Mutating a Minibinder Against a MacB-like Domain

The surface this binder covers is a helical stretch and its neighbouring loops, where charged side chains surround a few nonpolar ones. It belongs to a bacterial MacB-like periplasmic core domain-containing protein. All structures and binding effects here are computed estimates that only experiments could confirm.

Target sequence: MTFLPEEDQEFLDSNGIPHELLTEDDGNAKRRGVLFTGFALTGNLRMQQNGSLAVPETCDVLVLIPDGYATTKLDSFYTSLHLKRPDGSDPQNATVTQTLFGKAWQFWSRHLDANDWRVGVDGLRTYLSYVRGELRGA

Starting binder: MTEEKLEKLIDIVGDYAEENGLQPEAFDEFFSSLEEAKELREFAKKELEKVEDPDRRLKVLHAKWFLDKAIEAREEELAAQ

Here is the predicted structure of the unmutated complex.
Amino acid sequence: MTFLPEEDQEFLDSNGIPHELLTEDDGNAKRRGVLFTGFALTGNLRMQQNGSLAVPETCDVLVLIPDGYATTKLDSFYTSLHLKRPDGSDPQNATVTQTLFGKAWQFWSRHLDANDWRVGVDGLRTYLSYVRGELRGA
Amino acid sequence: MTEEKLEKLIDIVGDYAEENGLQPEAFDEFFSSLEEAKELREFAKKELEKVEDPDRRLKVLHAKWFLDKAIEAREEELAAQ
């Protein structure tokens, strides 16, 4: 049973996109998210590993699904690795770690323009493409 | 006129942004002025209201997202002069 709009679930399934649907209730908030596993990275980012910077090939990406989705646009995404620029600095607006679904995530406070989001048309196809672009240009 | 703008928006700027990410440093590769870039951005906004093909829509979106970042970066650069 999916909590995603039918169009999003069909998109993920028909394109073979690895994902898991996640829910949690911590007593103060109920959250829904989509975990995208094995999200390909393009070699432009680094991670701290054993005292040096390494080039990760993949990470997991978490997208939170707000209650009003898809009328409410998707916003901000999270990565399972703390990704850094080649010089070791944090990407813009990606300095914070948050615990969600029992795991620590790098929070990417990156917001697509609400005027670009068209209800009934845009969805996870749109937002995943946005995430890829943000990670490639970081 | 419209065909030329569509080509630039989708086949040049959109393809670039989709392939390379949102790298505002590439402004001069595509535009000779801030006004030219802003004009294409307004054209992109109108195209987003009517584009039906999902893949084509993504190219227009990437172009629009690139234009937003590139215009902002150029405006900041000019203000620092």

The 81-residue binder meets this surface mainly through its fourth helix, from Arg57 to Lys69, with further contacts from its first and third helices and a loop. Residues numbered up to 81 below are the binder's, and higher numbers are the target's. Each trial mutates the best design so far, called the template, and is compared with it.

Trial 1. Problem: Gln23, in a loop, grazes target Arg136 and Gly137, while Pro54 in helix 4 grazes Arg125. Are leucine in place of Gln23 and alanine in place of Pro54 likely to strengthen binding? Solution: No, they probably weaken it. Neither new residue keeps a steady contact, and Glu49 loses its backbone hydrogen bond to target Arg118. Either mutation could be responsible.

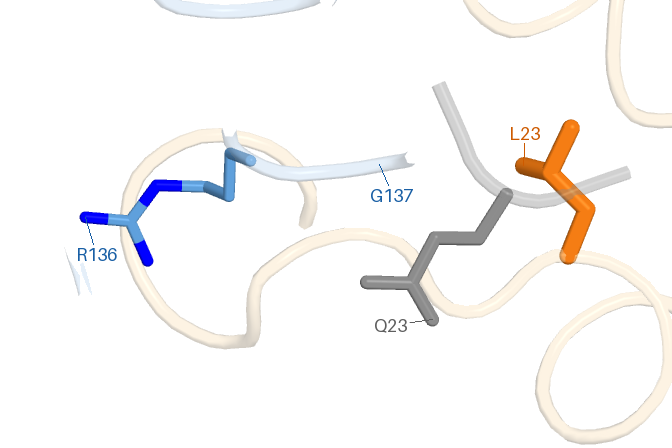
Leucine in place of Gln23 near target Arg136 and Gly137, with the old side chain gray, the new one orange and target residues blue. Dashes in these pictures mark polar contacts in a single prediction; the discussion ignores those that don't recur across predictions.

Trial 2. Problem: Leu61 in helix 4 rests against target Asp116. With asparagine in place of Leu61, is predicted binding stronger or weaker? Solution: Much weaker, and the binder has no reliable placement. Asparagine could hydrogen-bond to an aspartate, but this position seems to need leucine's nonpolar shape.

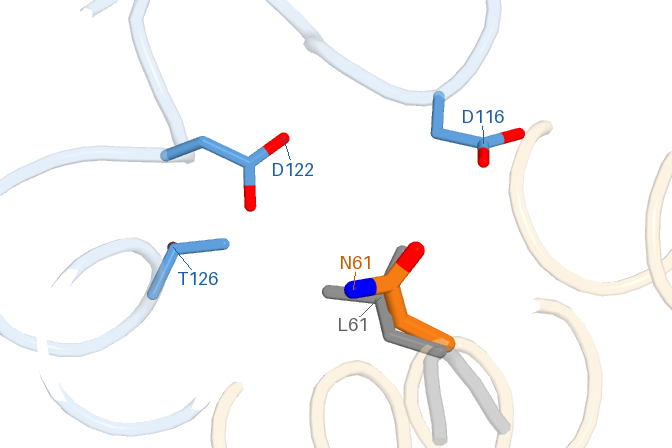
Asparagine in place of Leu61, overlaid on the earlier pose, with target Asp116, Asp122 and Thr126.

Trial 3. Problem: In helix 4, Arg57 forms a salt bridge with target Asp122, hydrogen-bonds to the backbone of Asp116 and lies against Arg118 and Val121. Leu58 meets Arg125 and Ser129. Does histidine in place of both Arg57 and Leu58 weaken or strengthen the modelled association? Solution: It weakens it greatly, leaving no dependable pose. Short, mostly neutral histidine probably cannot sustain the salt bridge, though the loss of leucine may matter too.

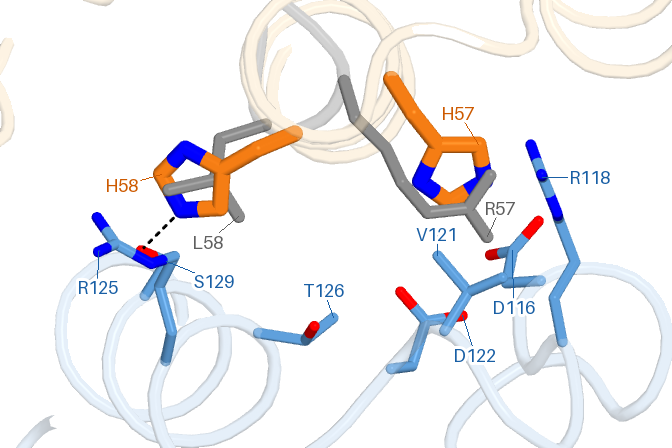
Histidines in place of Arg57 and Leu58, with target Asp116, Arg118, Asp122, Arg125 and Ser129.

Trial 4. Problem: Glu18 in helix 1 bonds through its backbone to target Arg136, and Lys69 pairs with Glu134 near Arg110. Should we worry about aspartate in place of Glu18 and glutamate in place of Lys69? Solution: Yes, binding is predicted to worsen. Asp18 keeps the backbone bond, but Glu69 puts a negative charge beside Glu134. That repulsion is the likelier cause, although it is not tested alone.

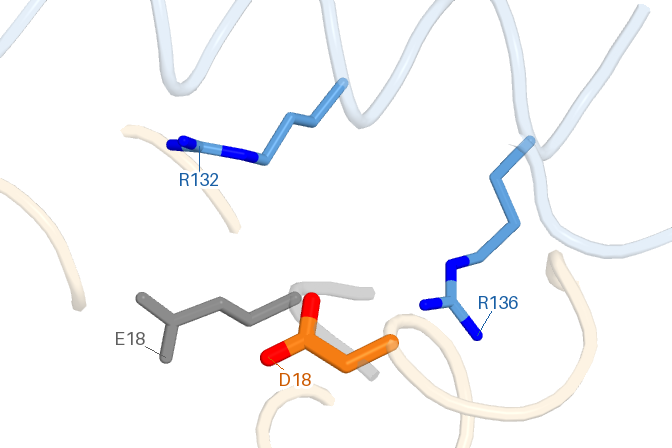
Aspartate in place of Glu18, with target Arg132 and Arg136.

Trial 5. Problem: His62 in helix 4 hydrogen-bonds to target Ser129. Does asparagine in place of His62 strengthen or weaken the predicted complex? Solution: It strengthens it, and this variant becomes the template. Asn62 keeps the bond, and Leu22 now also reaches target Glu134. The smaller amide may let the surfaces settle together more comfortably.

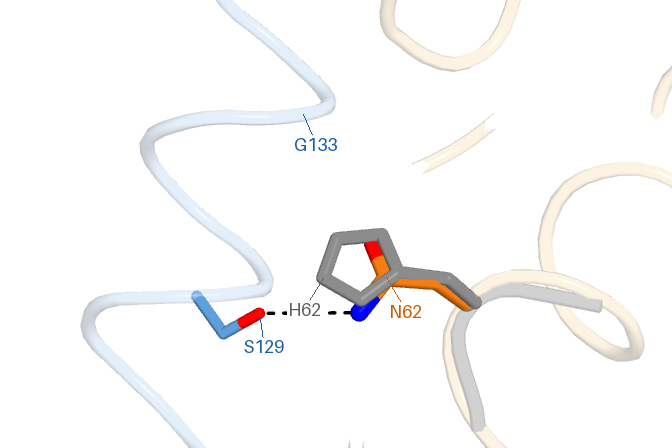
Asparagine in place of His62, with target Ser129 and Gly133.

Trial 6. Problem: Glu3 in helix 1 has no lasting target contact, while Lys69 bridges to target Glu134. Are lysine in place of Glu3 and arginine in place of Lys69 likely to strengthen binding? Solution: Yes, likely, and both enter the template. Lys3 stays clear of the target, Arg69 keeps the salt bridge, and Trp65 loses contact with Leu112. Arginine may pair better with the carboxylate, but the contacts neither explain the gain nor assign it to one mutation.

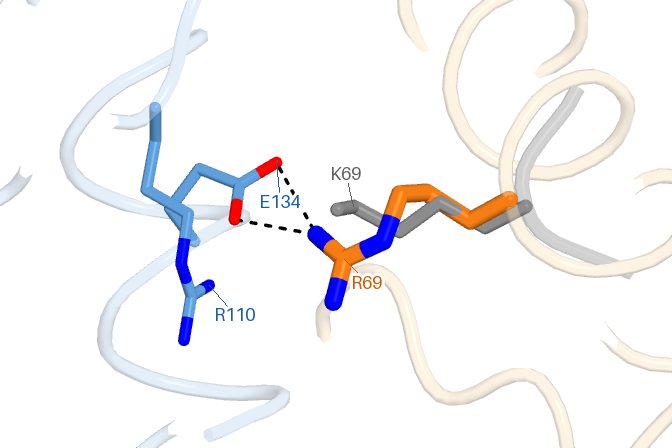
Arginine in place of Lys69, with target Arg110 and Glu134.

Trial 7. Problem: Tyr16 in helix 1 makes no steady contact with the target. With phenylalanine in place of Tyr16, do we expect stronger or weaker binding? Solution: Far weaker. Phe16 only brushes target Arg136, Glu18 loses a backbone bond to Arg132, and Leu22 loses both its packing and its backbone bond with Gly133. Perhaps the tyrosine hydroxyl helps hold this part of the binder in shape.

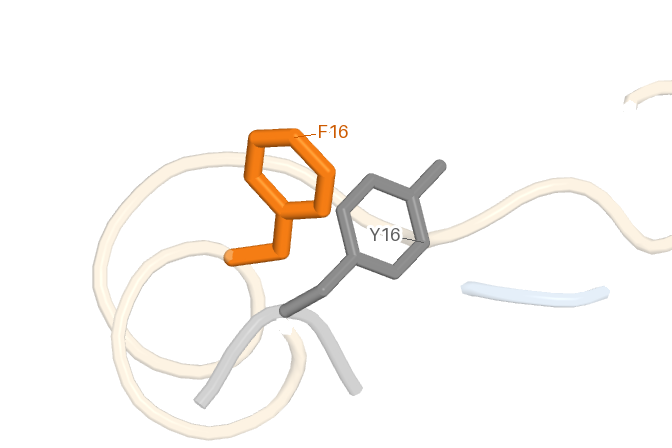
Phenylalanine in place of Tyr16, with the old binder overlaid on the new pose.

Trial 8. Problem: Lys50 in helix 3 just reaches target Arg118. Does glutamate in place of Lys50 weaken or strengthen the computed association? Solution: It weakens it sharply. An acid near an arginine sounds attractive, yet Glu50 finds no steady partner, and binder residues 18, 19 and 22 lose backbone bonds to the target. The local contacts do not explain these distant losses.

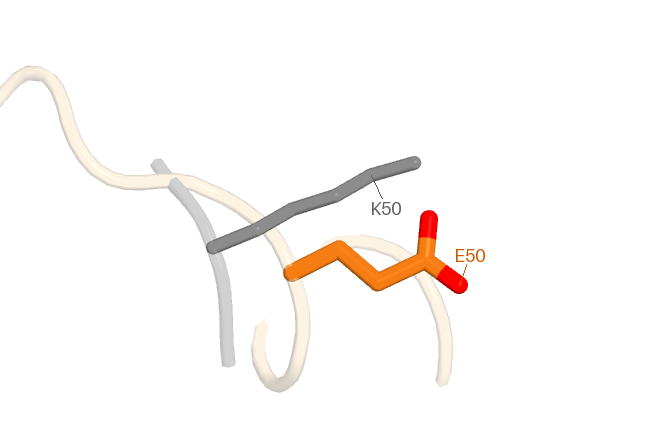
Glutamate in place of Lys50.

Trial 9. Problem: Arg57 still engages target Asp116, Val121 and Asp122, close to the like charge of Arg118. Is alanine in place of Arg57 cause for concern? Solution: Yes, predicted binding is far worse. Ala57 merely skims Arg118, and Leu48 loses its backbone bond to that residue. The lost salt bridge, hydrogen bond and packing apparently outweigh any relief from repulsion.

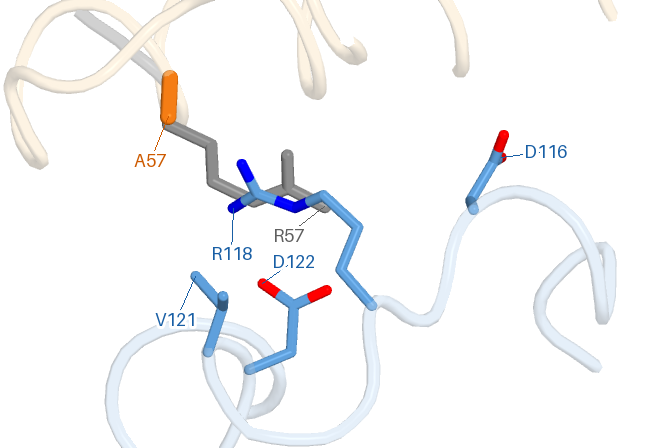
Alanine in place of Arg57, with target Asp116, Arg118, Val121 and Asp122.

Trial 10. Problem: The loop residue Val51 bonds through its backbone to target Arg118, and Lys64 in helix 4 bridges Asp113 and Asp116. Do glutamate in place of Val51 and proline in place of Lys64 strengthen or weaken the modelled complex? Solution: They weaken it severely, and no convincing pose emerges. Proline removes the charge and probably distorts the helix, though Glu51 may share the blame.

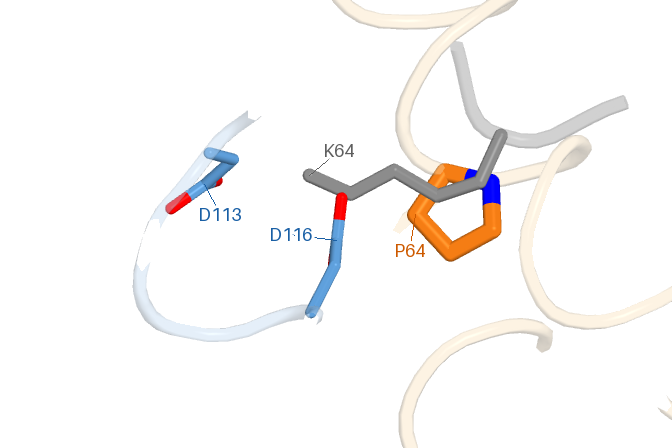
Proline in place of Lys64, overlaid on the earlier pose, with target Asp113 and Asp116.

Trial 11. Problem: Leu61 still sits against target Asp116. Is histidine in place of Leu61 likely to strengthen binding? Solution: No, it probably weakens it greatly, and the binder's position becomes uncertain. Like asparagine, histidine is polar and shaped differently from leucine, which again suggests a snug nonpolar site.

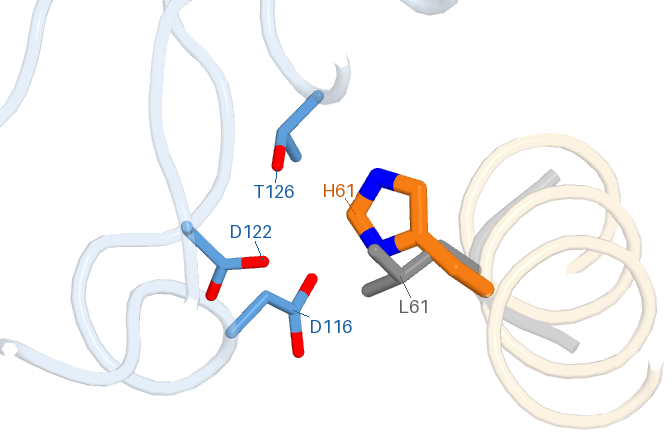
Histidine in place of Leu61, overlaid on the earlier pose, with target Asp116, Asp122 and Thr126.

Trial 12. Problem: The loop residue Leu22 lies against target Gly133 and Glu134, sharing a backbone hydrogen bond with the glycine. With valine in place of Leu22, is predicted binding stronger or weaker? Solution: Weaker. Val22 only grazes Arg136, and new contacts elsewhere, including a salt bridge from Asp55 to target Arg125, do not compensate. Valine is probably too short to cover the patch around the glycine.

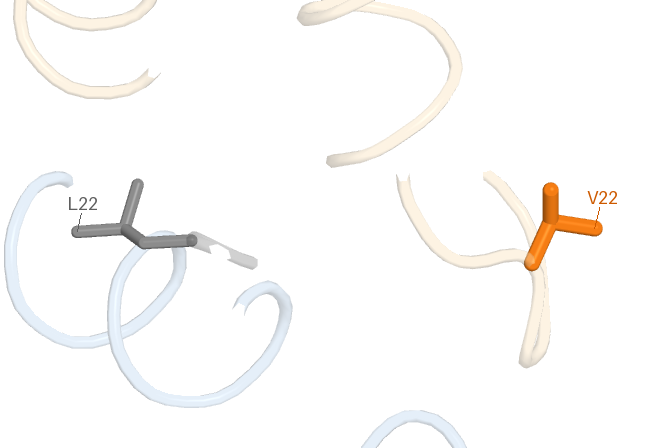
Valine in place of Leu22, with the old binder overlaid on the new pose.

Trial 13. Problem: Glu19 in helix 1 bonds through its backbone to target Arg136, while Asp68 in helix 4 sits near the like charges of Asp113 and Asp116. Do tyrosine in place of Glu19 and glutamate in place of Asp68 weaken or strengthen the modelled association? Solution: They weaken it. Tyr19 has no steady contact, Glu68 remains near Asp116, and Leu22 lets go of Gly133. Disturbance around the end of helix 1 is a plausible cause, but the two effects cannot be separated.

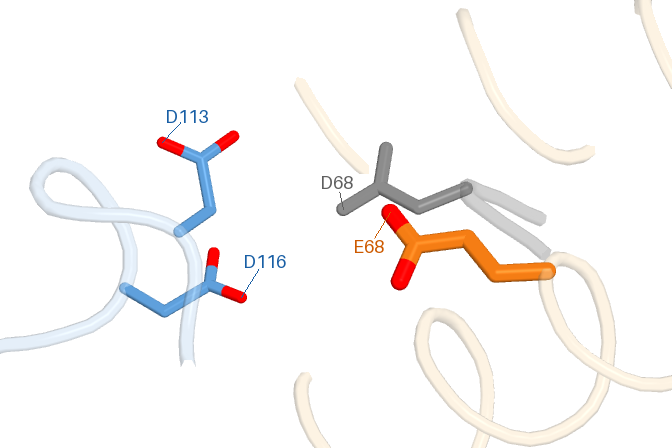
Glutamate in place of Asp68, with target Asp113 and Asp116.

Trial 14. Problem: Ile12 in helix 1 has no lasting target contact, whereas Arg57 binds target Asp116 and Asp122. Should glutamate in place of Ile12 and tryptophan in place of Arg57 worry us? Solution: Yes, binding is predicted to be much worse, with no trustworthy pose. Tryptophan cannot make arginine's salt bridge, and a charge at position 12 might also unsettle the binder's fold.

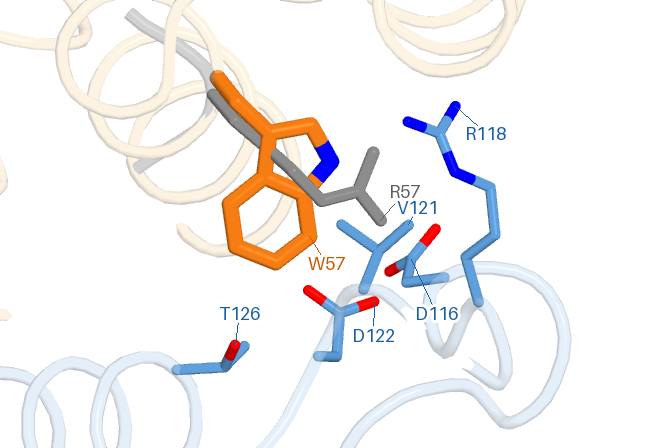
Tryptophan in place of Arg57, overlaid on the earlier pose, with target Asp116, Arg118, Val121 and Asp122.

Trial 15. Problem: Glu19 holds target Arg136 through its backbone, and Asp68 faces Asp113 and Asp116. Do tryptophan in place of Glu19 and lysine in place of Asp68 strengthen or weaken the predicted complex? Solution: They weaken it greatly, and the binder shifts. Trp19 keeps the backbone bond, but Lys68 only brushes His111 and pairs with neither aspartate. Leu22 again leaves Gly133, so an aromatic at position 19 is suspect, though not isolated.

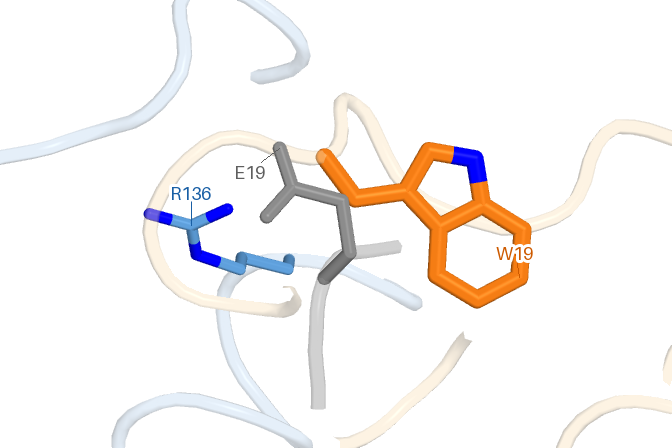
Tryptophan in place of Glu19, with target Arg136.

Trial 16. Problem: Asn20 in helix 1 lightly touches target Arg136 and Gly137. Is phenylalanine in place of Asn20 likely to strengthen binding? Solution: No, it probably weakens it a great deal. Phe20 makes no steady contact, and binder residues 18, 19 and 22 lose their backbone bonds to the target. Asparagine often caps helix ends, so it may shape the turn that presents them.

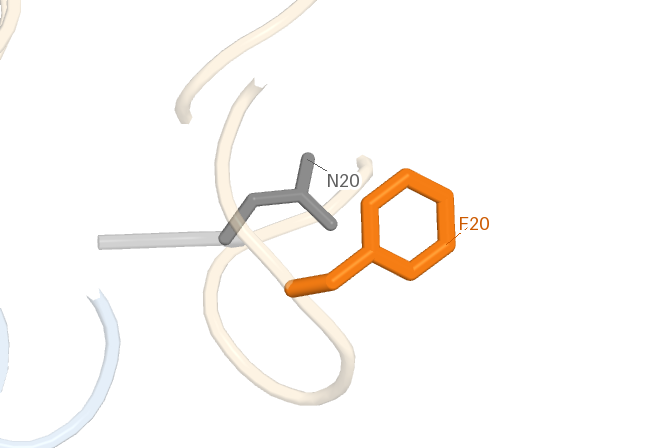
Phenylalanine in place of Asn20.

Trial 17. Problem: Leu48 in helix 3 bonds through its backbone to target Arg118. With tyrosine in place of Leu48, do we expect stronger or weaker binding? Solution: Much weaker, with no well-defined pose. Tyrosine offers the same backbone, so the trouble presumably lies in fitting its larger ring.

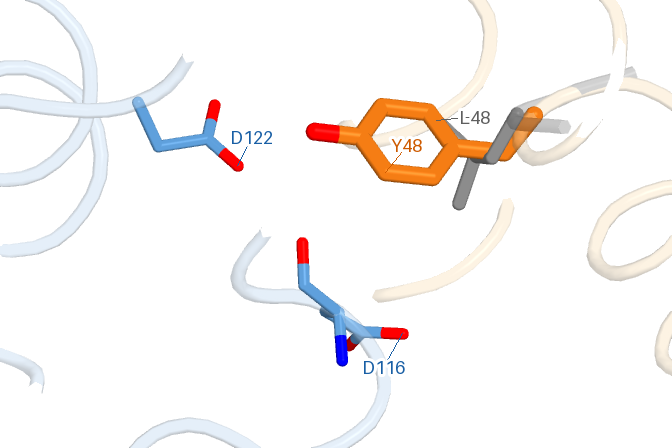
Tyrosine in place of Leu48, overlaid on the earlier pose, with target Asp116 and Asp122.

Trial 18. Problem: Leu61 and Lys64 both lean on target Asp116, and the lysine forms salt bridges with it and Asp113. Do alanine in place of Leu61 and glutamate in place of Lys64 weaken or strengthen the computed association? Solution: They weaken it drastically, and the binder cannot be placed reliably. Alanine would leave a gap and glutamate would face two acids, so either could suffice.

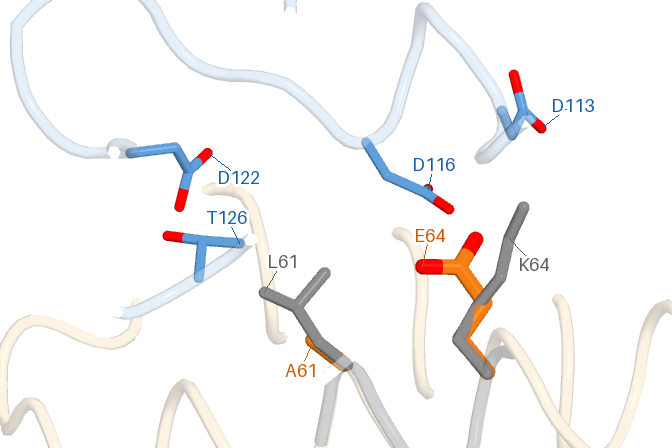
Alanine in place of Leu61 and glutamate in place of Lys64, overlaid on the earlier pose, with target Asp113, Asp116, Asp122 and Thr126.

Trial 19. Problem: Ile12 has no steady target contact, while Leu22 covers target Gly133 and Glu134. Should we worry about leucine in place of Ile12 and phenylalanine in place of Leu22? Solution: No, they are predicted to enhance binding, and both enter the template. Phe22 keeps leucine's contacts, backbone bond included, and adds Tyr130. Its broad ring plausibly covers what valine could not, although Leu12, still away from the target, may contribute.

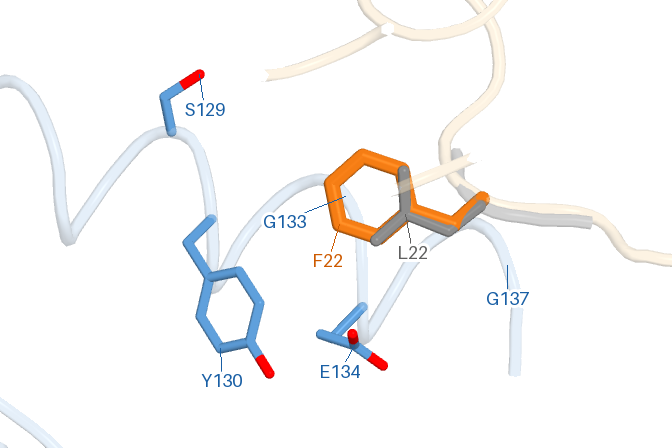
Phenylalanine in place of Leu22, with target Ser129, Tyr130, Gly133, Glu134 and Gly137.

This variant is the best overall. It carries Lys3, Leu12, Phe22, Asn62 and Arg69, has a confidently modelled interface, and is predicted to bind far better than the starting design.

Final binder: MTKEKLEKLIDLVGDYAEENGFQPEAFDEFFSSLEEAKELREFAKKELEKVEDPDRRLKVLNAKWFLDRAIEAREEELAAQ

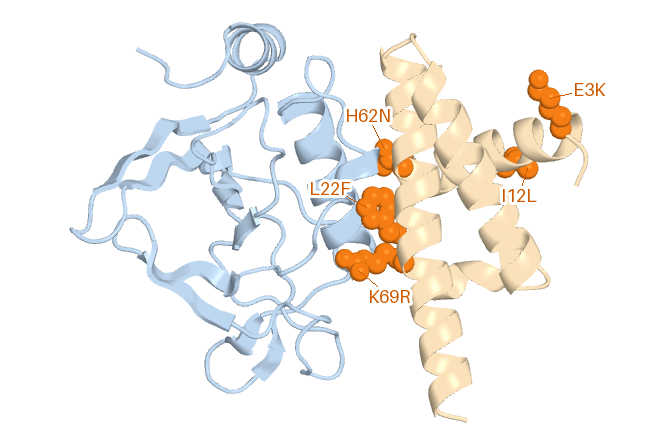
The final complex, with the target pale blue, the binder pale orange and side chains that differ from the start as orange spheres.

What does this target want? The predictions favor a binder helix that presents positive charges to its acids: Arg57 for target Asp122, Lys64 for Asp113 and Asp116, and arginine or lysine at 69 for Glu134. Between them, they favor nonpolar Leu58 and Leu61 and a small hydrogen-bonding Asn62 for target Ser129. Trp65, never mutated, lies on target Leu112, Thr126 and Tyr130 and hydrogen-bonds to Asp116. Position 22 appears to suit a large nonpolar side chain over target Gly133.

The predictions also favor preserving the backbone bonds to target Arg118, Gly133 and Arg136, along with Tyr16, Asn20 and Lys50, which matter despite little direct contact. They argue against polar residues at 61, removing Arg57, shortening residue 22, and aromatics at 20 or 48. With less certainty, since these come in pairs, they disfavor acids at 64 or 69, proline within helix 4 and aromatics at 19.